# A minibinder against a Campylobacter Ser/Thr protein phosphatase family protein

The binder covered a surface formed mainly by strands near the C-terminal end of the target, a Ser/Thr protein phosphatase family protein from Campylobacter, together with part of a neighboring helix. This surface mixed charged side chains with aromatic and aliphatic ones. All structures and binding outcomes here were computed, and none was measured experimentally.

Target sequence, possibly one domain of the protein: MIILHISDIHYDKALLSEIKNRNYDVLCISGDLLAEPGCTPINVQINEIISILKKVKKPLFIASGNHDLDGKWLRKIKKAHLGGENEKIKNIKIGVVNFGCDDFSKFKKCDVLVTHVPPFGSKTAICSQSGNDLGDKILAKAIKKGQISPRYILCGHIHNPMTNYEIFEKINILNASCKAYDIDIQDFL

Starting binder, 65 residues: QSSEIYLFMNEGGELVVFEVPLSELPAARKFREEYKKAKTPEERKALKEKFLKEHPSVRDLAADQ

Computed backbone of the complex, before any changes:
């Protein structure tokens, strides 16, 4: 199963074109779809992004980021799985964790979590320029307590992380950092 | 500026995590198909070692752990 993982789109036309032009089985977006309104009005950005995402025929999972307003505009994409939702694709349970989530009980059995922010303490959460850990402390606590134990966390938020990939608490953490990545996940029985 | 992570999981939980420059993406996709067809762990290891030797701009992120 090929997941196309994208994060921190910020209305980048080249990155949005990857959604249309790549071959994948599932699309996972780790938030920050909108840019600042300065050059393009927010309503224009929203309408264009909705138009693109409505044409996606594959299963679609979208975590909202801190730049996505309240994320309610994403509800116009009826096929999309949004924050708090999960679905099984080819025996893989995929859950969506929005920015600001503080209750992970729904995600206990998920194999893959689509989040905006990586867990605090992961090198995928550490800005390579400042050395600051910008990770999610509540998410990290949920992992360390064993409340959730996914195989993968697909995230973004940090644009220049110390690393794009880390095994953190036995979990594969992948920060797409303003890029589009192919992730080939095999199904284990 | 665009790099791609190629992530494979095969039967038995073997993990391949590559950071691939766009120029190497066609070769990495071909490698992925060959890797999935491999029948033994020894064959998969040989394919991975050969690919990394032939494509030095590809980074093995799993080895950095």

Initially, the binder's first strand made backbone hydrogen bonds with target D184. Its helix formed salt bridges with target D182 and D184, while its second strand and C-terminal tail rested on target Y165. Each trial mutated the best design so far and was compared with it.

## The start of the first strand

Trial 1 combined E4->K with K36->I. Binder E4 had packed on target Y181 and formed a salt bridge with R22, but lay near the like charges of E18 and D182. Helix residue K36 had paired with target D184. Predicted binding was essentially unchanged, and the mutations were not kept. In a shifted pose, K4 still touched target Y181 and I36 met Q186. Relief of charge repulsion may have offset the lost salt bridges.

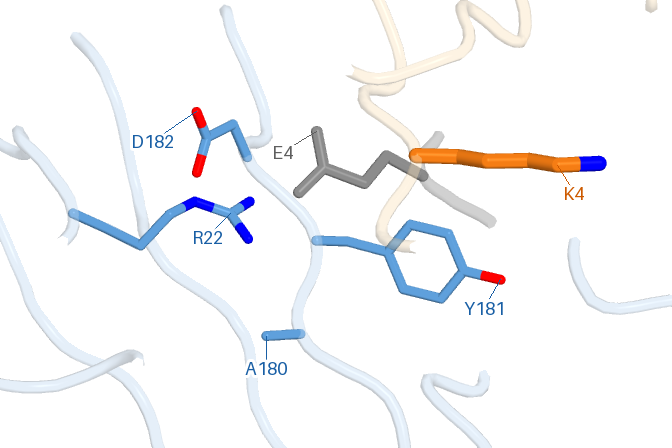
E4->K near target R22, Y181 and D182, with the old side chain gray, the new one orange and target residues blue. Each close-up shows one of several predicted models, with close polar atoms joined by dashes; some don't hold up in repeat predictions, and the text doesn't count them.

Trial 2 tested S3->L, at a serine that only grazed target K179. The mutation was predicted to be tolerated, without a clear gain, and was set aside. The leucine packed on target E18, but the pose moved and binder L7 lost target I183, suggesting an exchange of contacts with little net effect.

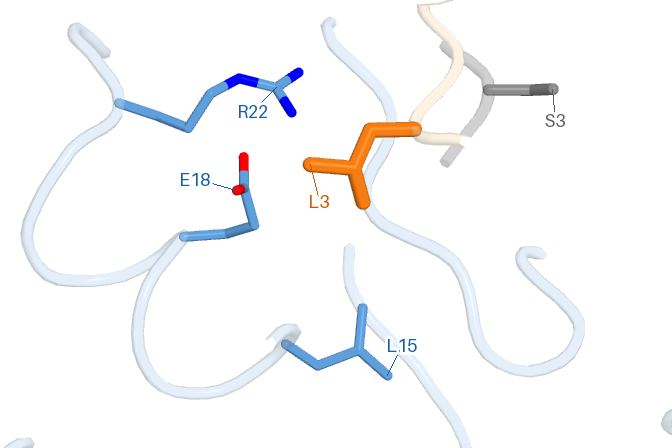
S3->L near target L15, E18 and R22, with the old binder superposed on the new pose.

Trial 3 introduced S2->R, S3->L, E4->A and F18->Y. Binder S2 and F18 had no stable target contacts, S3 skimmed target K179, and E4 sat among E18, R22, Y181 and D182. Predicted affinity was higher, and all four were carried forward. After a shift in pose, L3 packed on target K179, R2 and A4 made only marginal contacts, and Y18 made none. Removing a carboxylate from acidic surroundings plausibly helped, although no mutation could be credited individually.

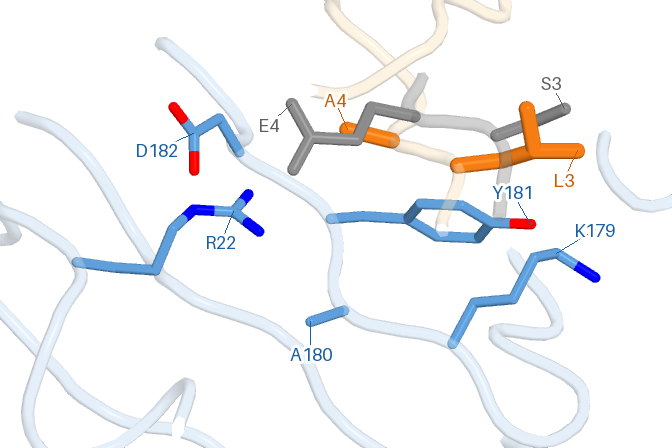
E4->A and S3->L near target R22, K179, Y181 and D182.

## The two strands and the adjoining helix

Trial 4 paired E19->F in the second strand with L22->K in the helix. Binder E19 had lightly touched target N164, K179 and Y181, and L22 had brushed E18 and R22. Predicted binding was sharply reduced, and the pair was discarded. No reliable pose emerged. A lysine beside target R22 might have been repelled, but the two effects could not be separated.

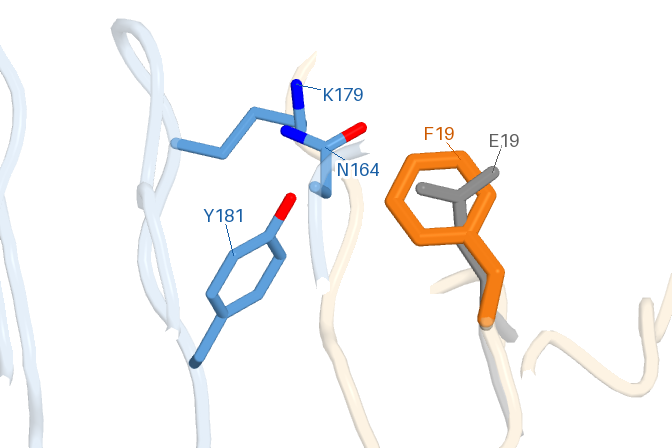
E19->F near target N164, K179 and Y181, with the variant superposed on the earlier pose.

Trial 5 made L7->A, shortening a first-strand side chain in slight contact with target Y165 and D184. This variant underperformed in silico and was dropped. Its placement on the target became uncertain, which the leucine's sparse contacts did not explain.

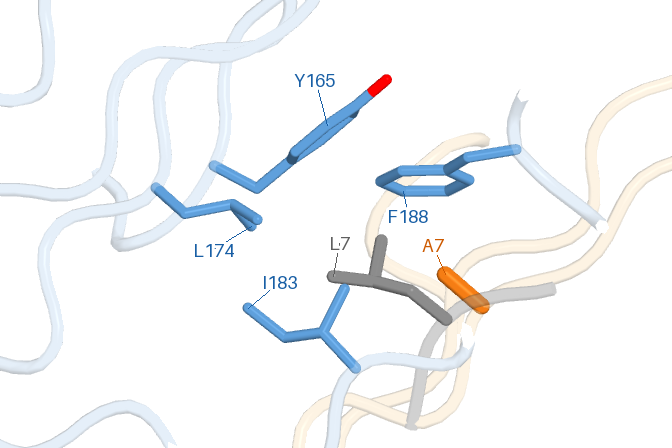
L7->A near target Y165, L174, I183 and F188.

Trial 6 combined M9->Y and L15->P. Binder M9, in the first strand, by then had no steady contact, while L15, in the second, packed on target Y165. Predicted affinity was much higher, and both mutations were retained. Y9 hydrogen-bonded to target N172, and P15 packed on I167. The pose also shifted, giving binder L3 a backbone hydrogen bond with target D182 and bringing binder R2 against target R22. The new polar contact and more extensive strand pairing probably both contributed.

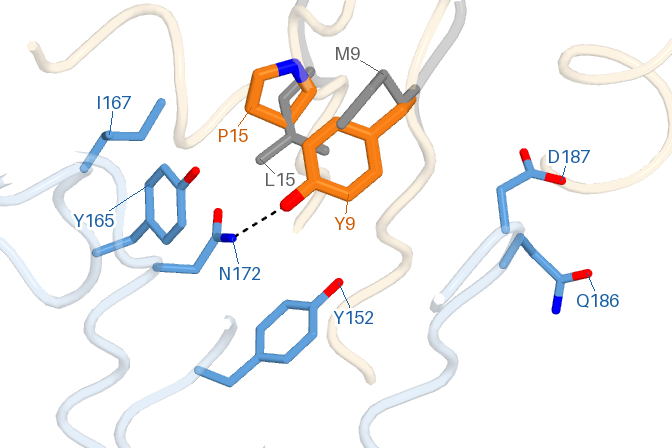
M9->Y and L15->P near target Y152, Y165, I167 and N172, with the old binder superposed on the new pose.

## The helix face and the flanking contacts

Trial 7 tested R32->I, at a helix arginine that packed on target Q186 and formed a salt bridge with D187. The mutation was predicted to destabilize the complex severely and was rejected. Isoleucine scarcely reached target D184, and the pose shifted so that binder R2 and L3 lost target R22. Binder R29 and K36 gained salt bridges, evidently without compensating. This acidic patch seemed to need a long, positive side chain at position 32.

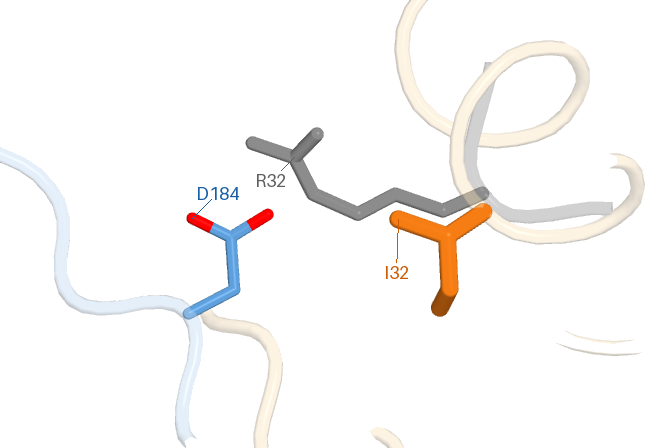
R32->I near target D184, with the old binder superposed on the new pose.

Trial 8 made A4->E, restoring the original residue where alanine now packed on target D182. It was predicted to be highly damaging, so alanine stayed. The binder adopted a different pose, with E4 against target K179. A carboxylate beside D182 was probably incompatible with the close strand pairing.

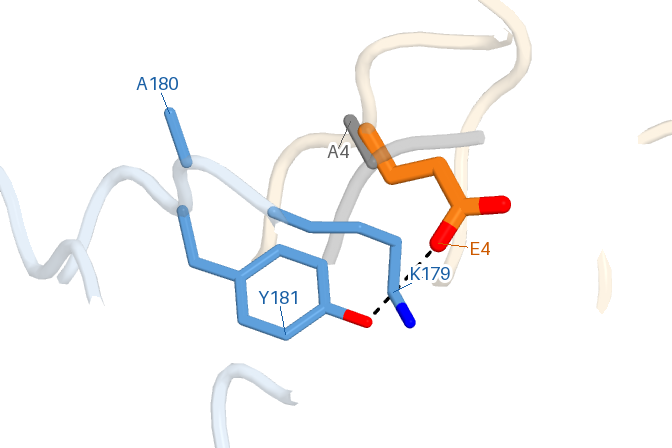
A4->E near target K179, A180 and Y181, with the old binder superposed on the new pose.

Trial 9 introduced E19->A and A62->L. Binder E19 now packed on and hydrogen-bonded to target Y181, while A62, in the tail, made only glancing contact with Y165. Predicted affinity fell steeply, and neither mutation was kept. No dependable pose was obtained. Loss of the hydrogen bond was a plausible cause, but E19 was replaced alongside another residue both here and in trial 4, so its role remained unproven.

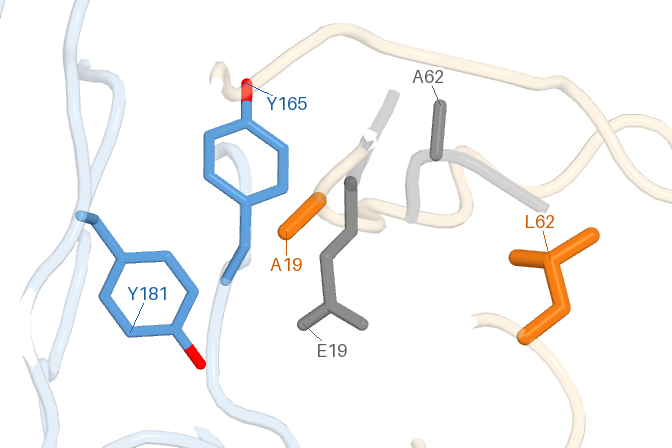
E19->A and A62->L near target Y165 and Y181.

Trial 10 tested Y9->I, replacing the tyrosine that hydrogen-bonded to target N172. Predicted binding was reduced, and tyrosine was retained. Isoleucine merely grazed target D187, and in the shifted pose binder R2 and L3 left target R22. Like the earlier methionine, isoleucine lacked a hydroxyl-bearing ring, which suggested that hydrophobicity alone was insufficient here.

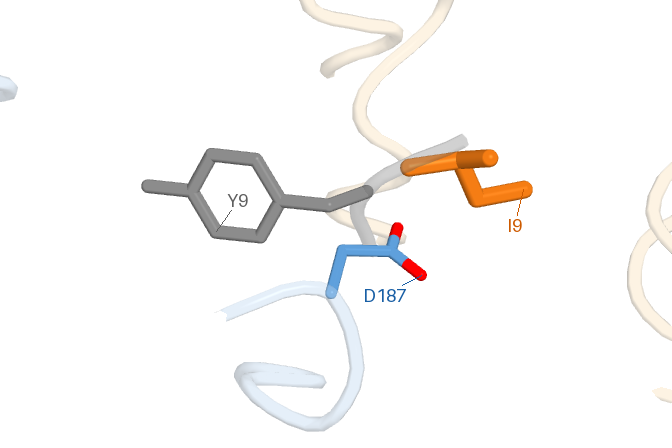
Y9->I near target D187, with the old binder superposed on the new pose.

## The middle of the first strand

Trial 11 made Y6->L, where tyrosine had packed on target D184 and Q186. The leucine variant outperformed its parent in silico and became the best design so far. L6 kept the D184 contact, while binder R32 exchanged its salt bridge with target D187 for one with D184 and hydrogen-bonded to Q186. The smaller side chain may have made room for the arginine, outweighing some lost contacts at binder I5 and L7.

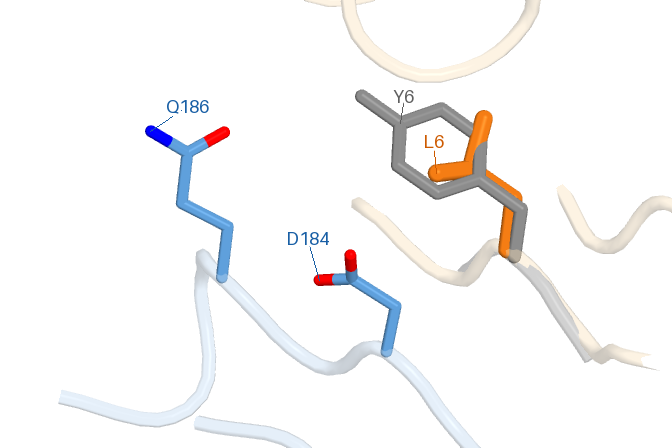
Y6->L near target D184 and Q186.

Trial 12 revisited L7->A. The leucine now packed on target Y152 and made a backbone hydrogen bond with D184. This time the mutation was predicted to be advantageous, and it was carried forward. A7 preserved both interactions and regained a backbone bond with target Q186, while binder I5 reached target L174 and binder Y9 reached Y152. Alanine probably let the strand settle closer. The contrast with trial 5 suggested that this benefit depended on the intervening mutations and the pose they produced.

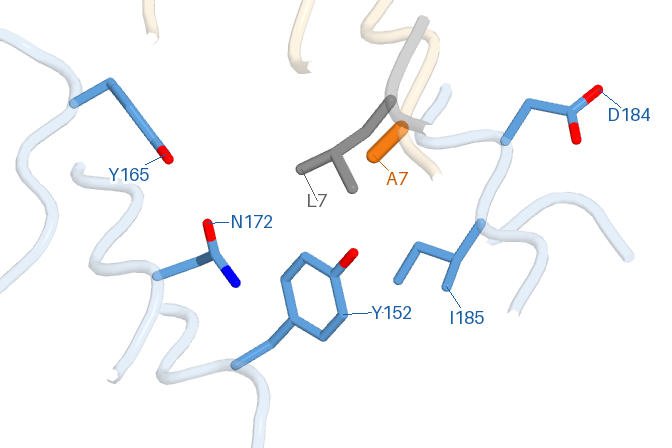
L7->A near target Y152, Y165, N172 and D184.

Trial 13 combined I5->V with E33->D. Binder I5 packed on target L174, Y181 and I183 and paired through its backbone with D182 and D184; helix residue E33 had no lasting contact. Predicted binding was greatly reduced, and both were discarded. V5 kept its backbone bonds but lost target L174, and binder A7 and Y9 lost target Q186 and Y152, respectively. Valine may have underfilled the hydrophobic patch, although aspartate could also have weakened the helix.

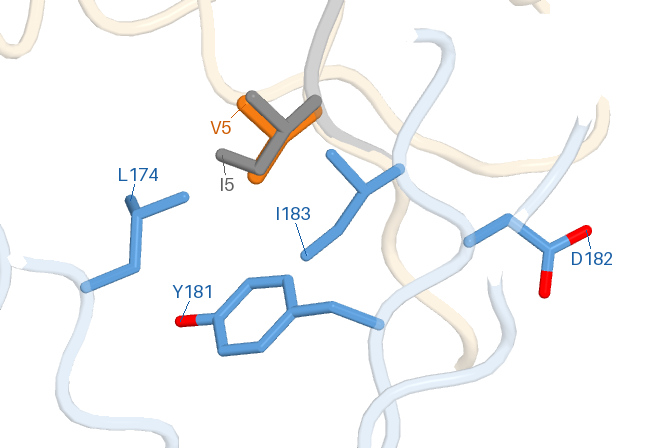
I5->V near target L174, Y181, D182 and I183.

## The second strand, helix and tail

Trial 14 paired V20->M in the second strand with K37->A in the helix, neither of which consistently touched the target. Predicted binding was improved, and both were kept. The new residues also stayed clear of the target. Binder L3 gained packing on target K179, while I5 lost L174, so that contact was not indispensable. These changes did not explain the gain, which may have arisen within the binder's own fold.

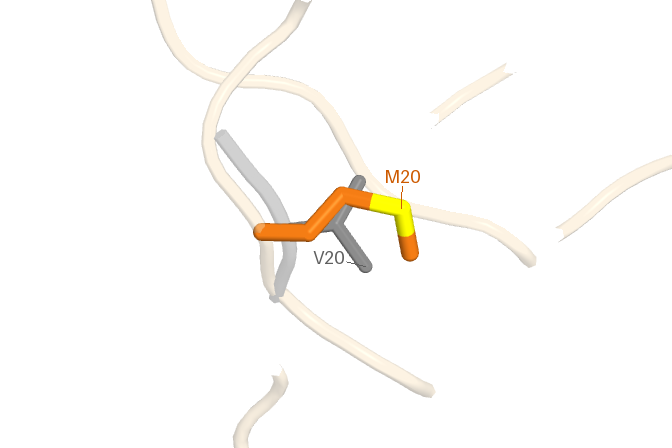
V20->M, with no target residue close enough to be drawn.

Trial 15 tested Q65->M. The binder's terminal glutamine packed on target Y165, E166 and I167 and hydrogen-bonded to the I167 backbone. Predicted affinity was lower, and glutamine was retained. Methionine kept only the packing on I167, probably because it lacked an amide to hold it against the target strand.

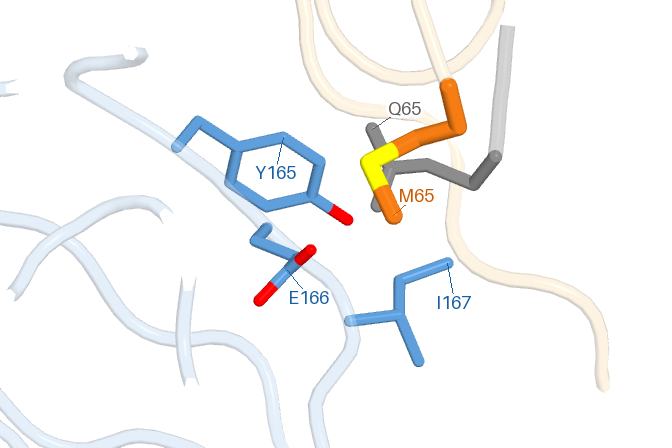
Q65->M near target Y165, E166 and I167.

## The interface as a whole

The best design overall came from trial 14. It carried S2->R, S3->L, E4->A, Y6->L, L7->A, M9->Y, L15->P, F18->Y, V20->M and K37->A. Its predicted binding was far better than that of the starting design, and its interface was modelled with confidence.

Final sequence: QRLAILAFYNEGGEPVVYEMPLSELPAARKFREEYKAAKTPEERKALKEKFLKEHPSVRDLAADQ

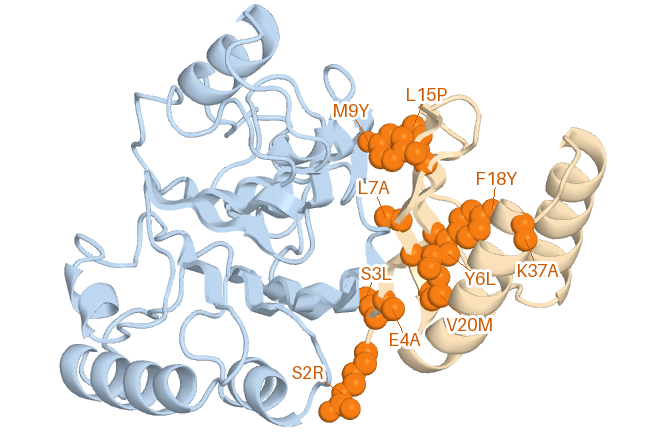
The final complex, with the target pale blue, the binder pale orange and side chains that differ from the start as orange spheres.

The predictions favored a binder strand whose residues 3, 5 and 7 paired through the backbone with target D182, D184 and Q186. Along it, they favored alanine at position 4 beside target D182, isoleucine at 5 against Y181 and I183, leucine over tyrosine at 6, and alanine at 7 once the pairing was established. Tyrosine at binder position 9 supplied packing on target R151 and Y152 and a hydrogen bond to N172.

Around this strand, the favored design placed binder R29 and R32 against target D184, E19 against Y181, and Q65 against the I167 backbone. Binder P15, V17 and L61 covered target I167 and Y165. The predictions argued against an acid at binder position 4, aliphatic replacements at 9 and 32, and methionine at 65. Less certainly, because these changes came in pairs, they also disfavored shortening I5 or replacing E19.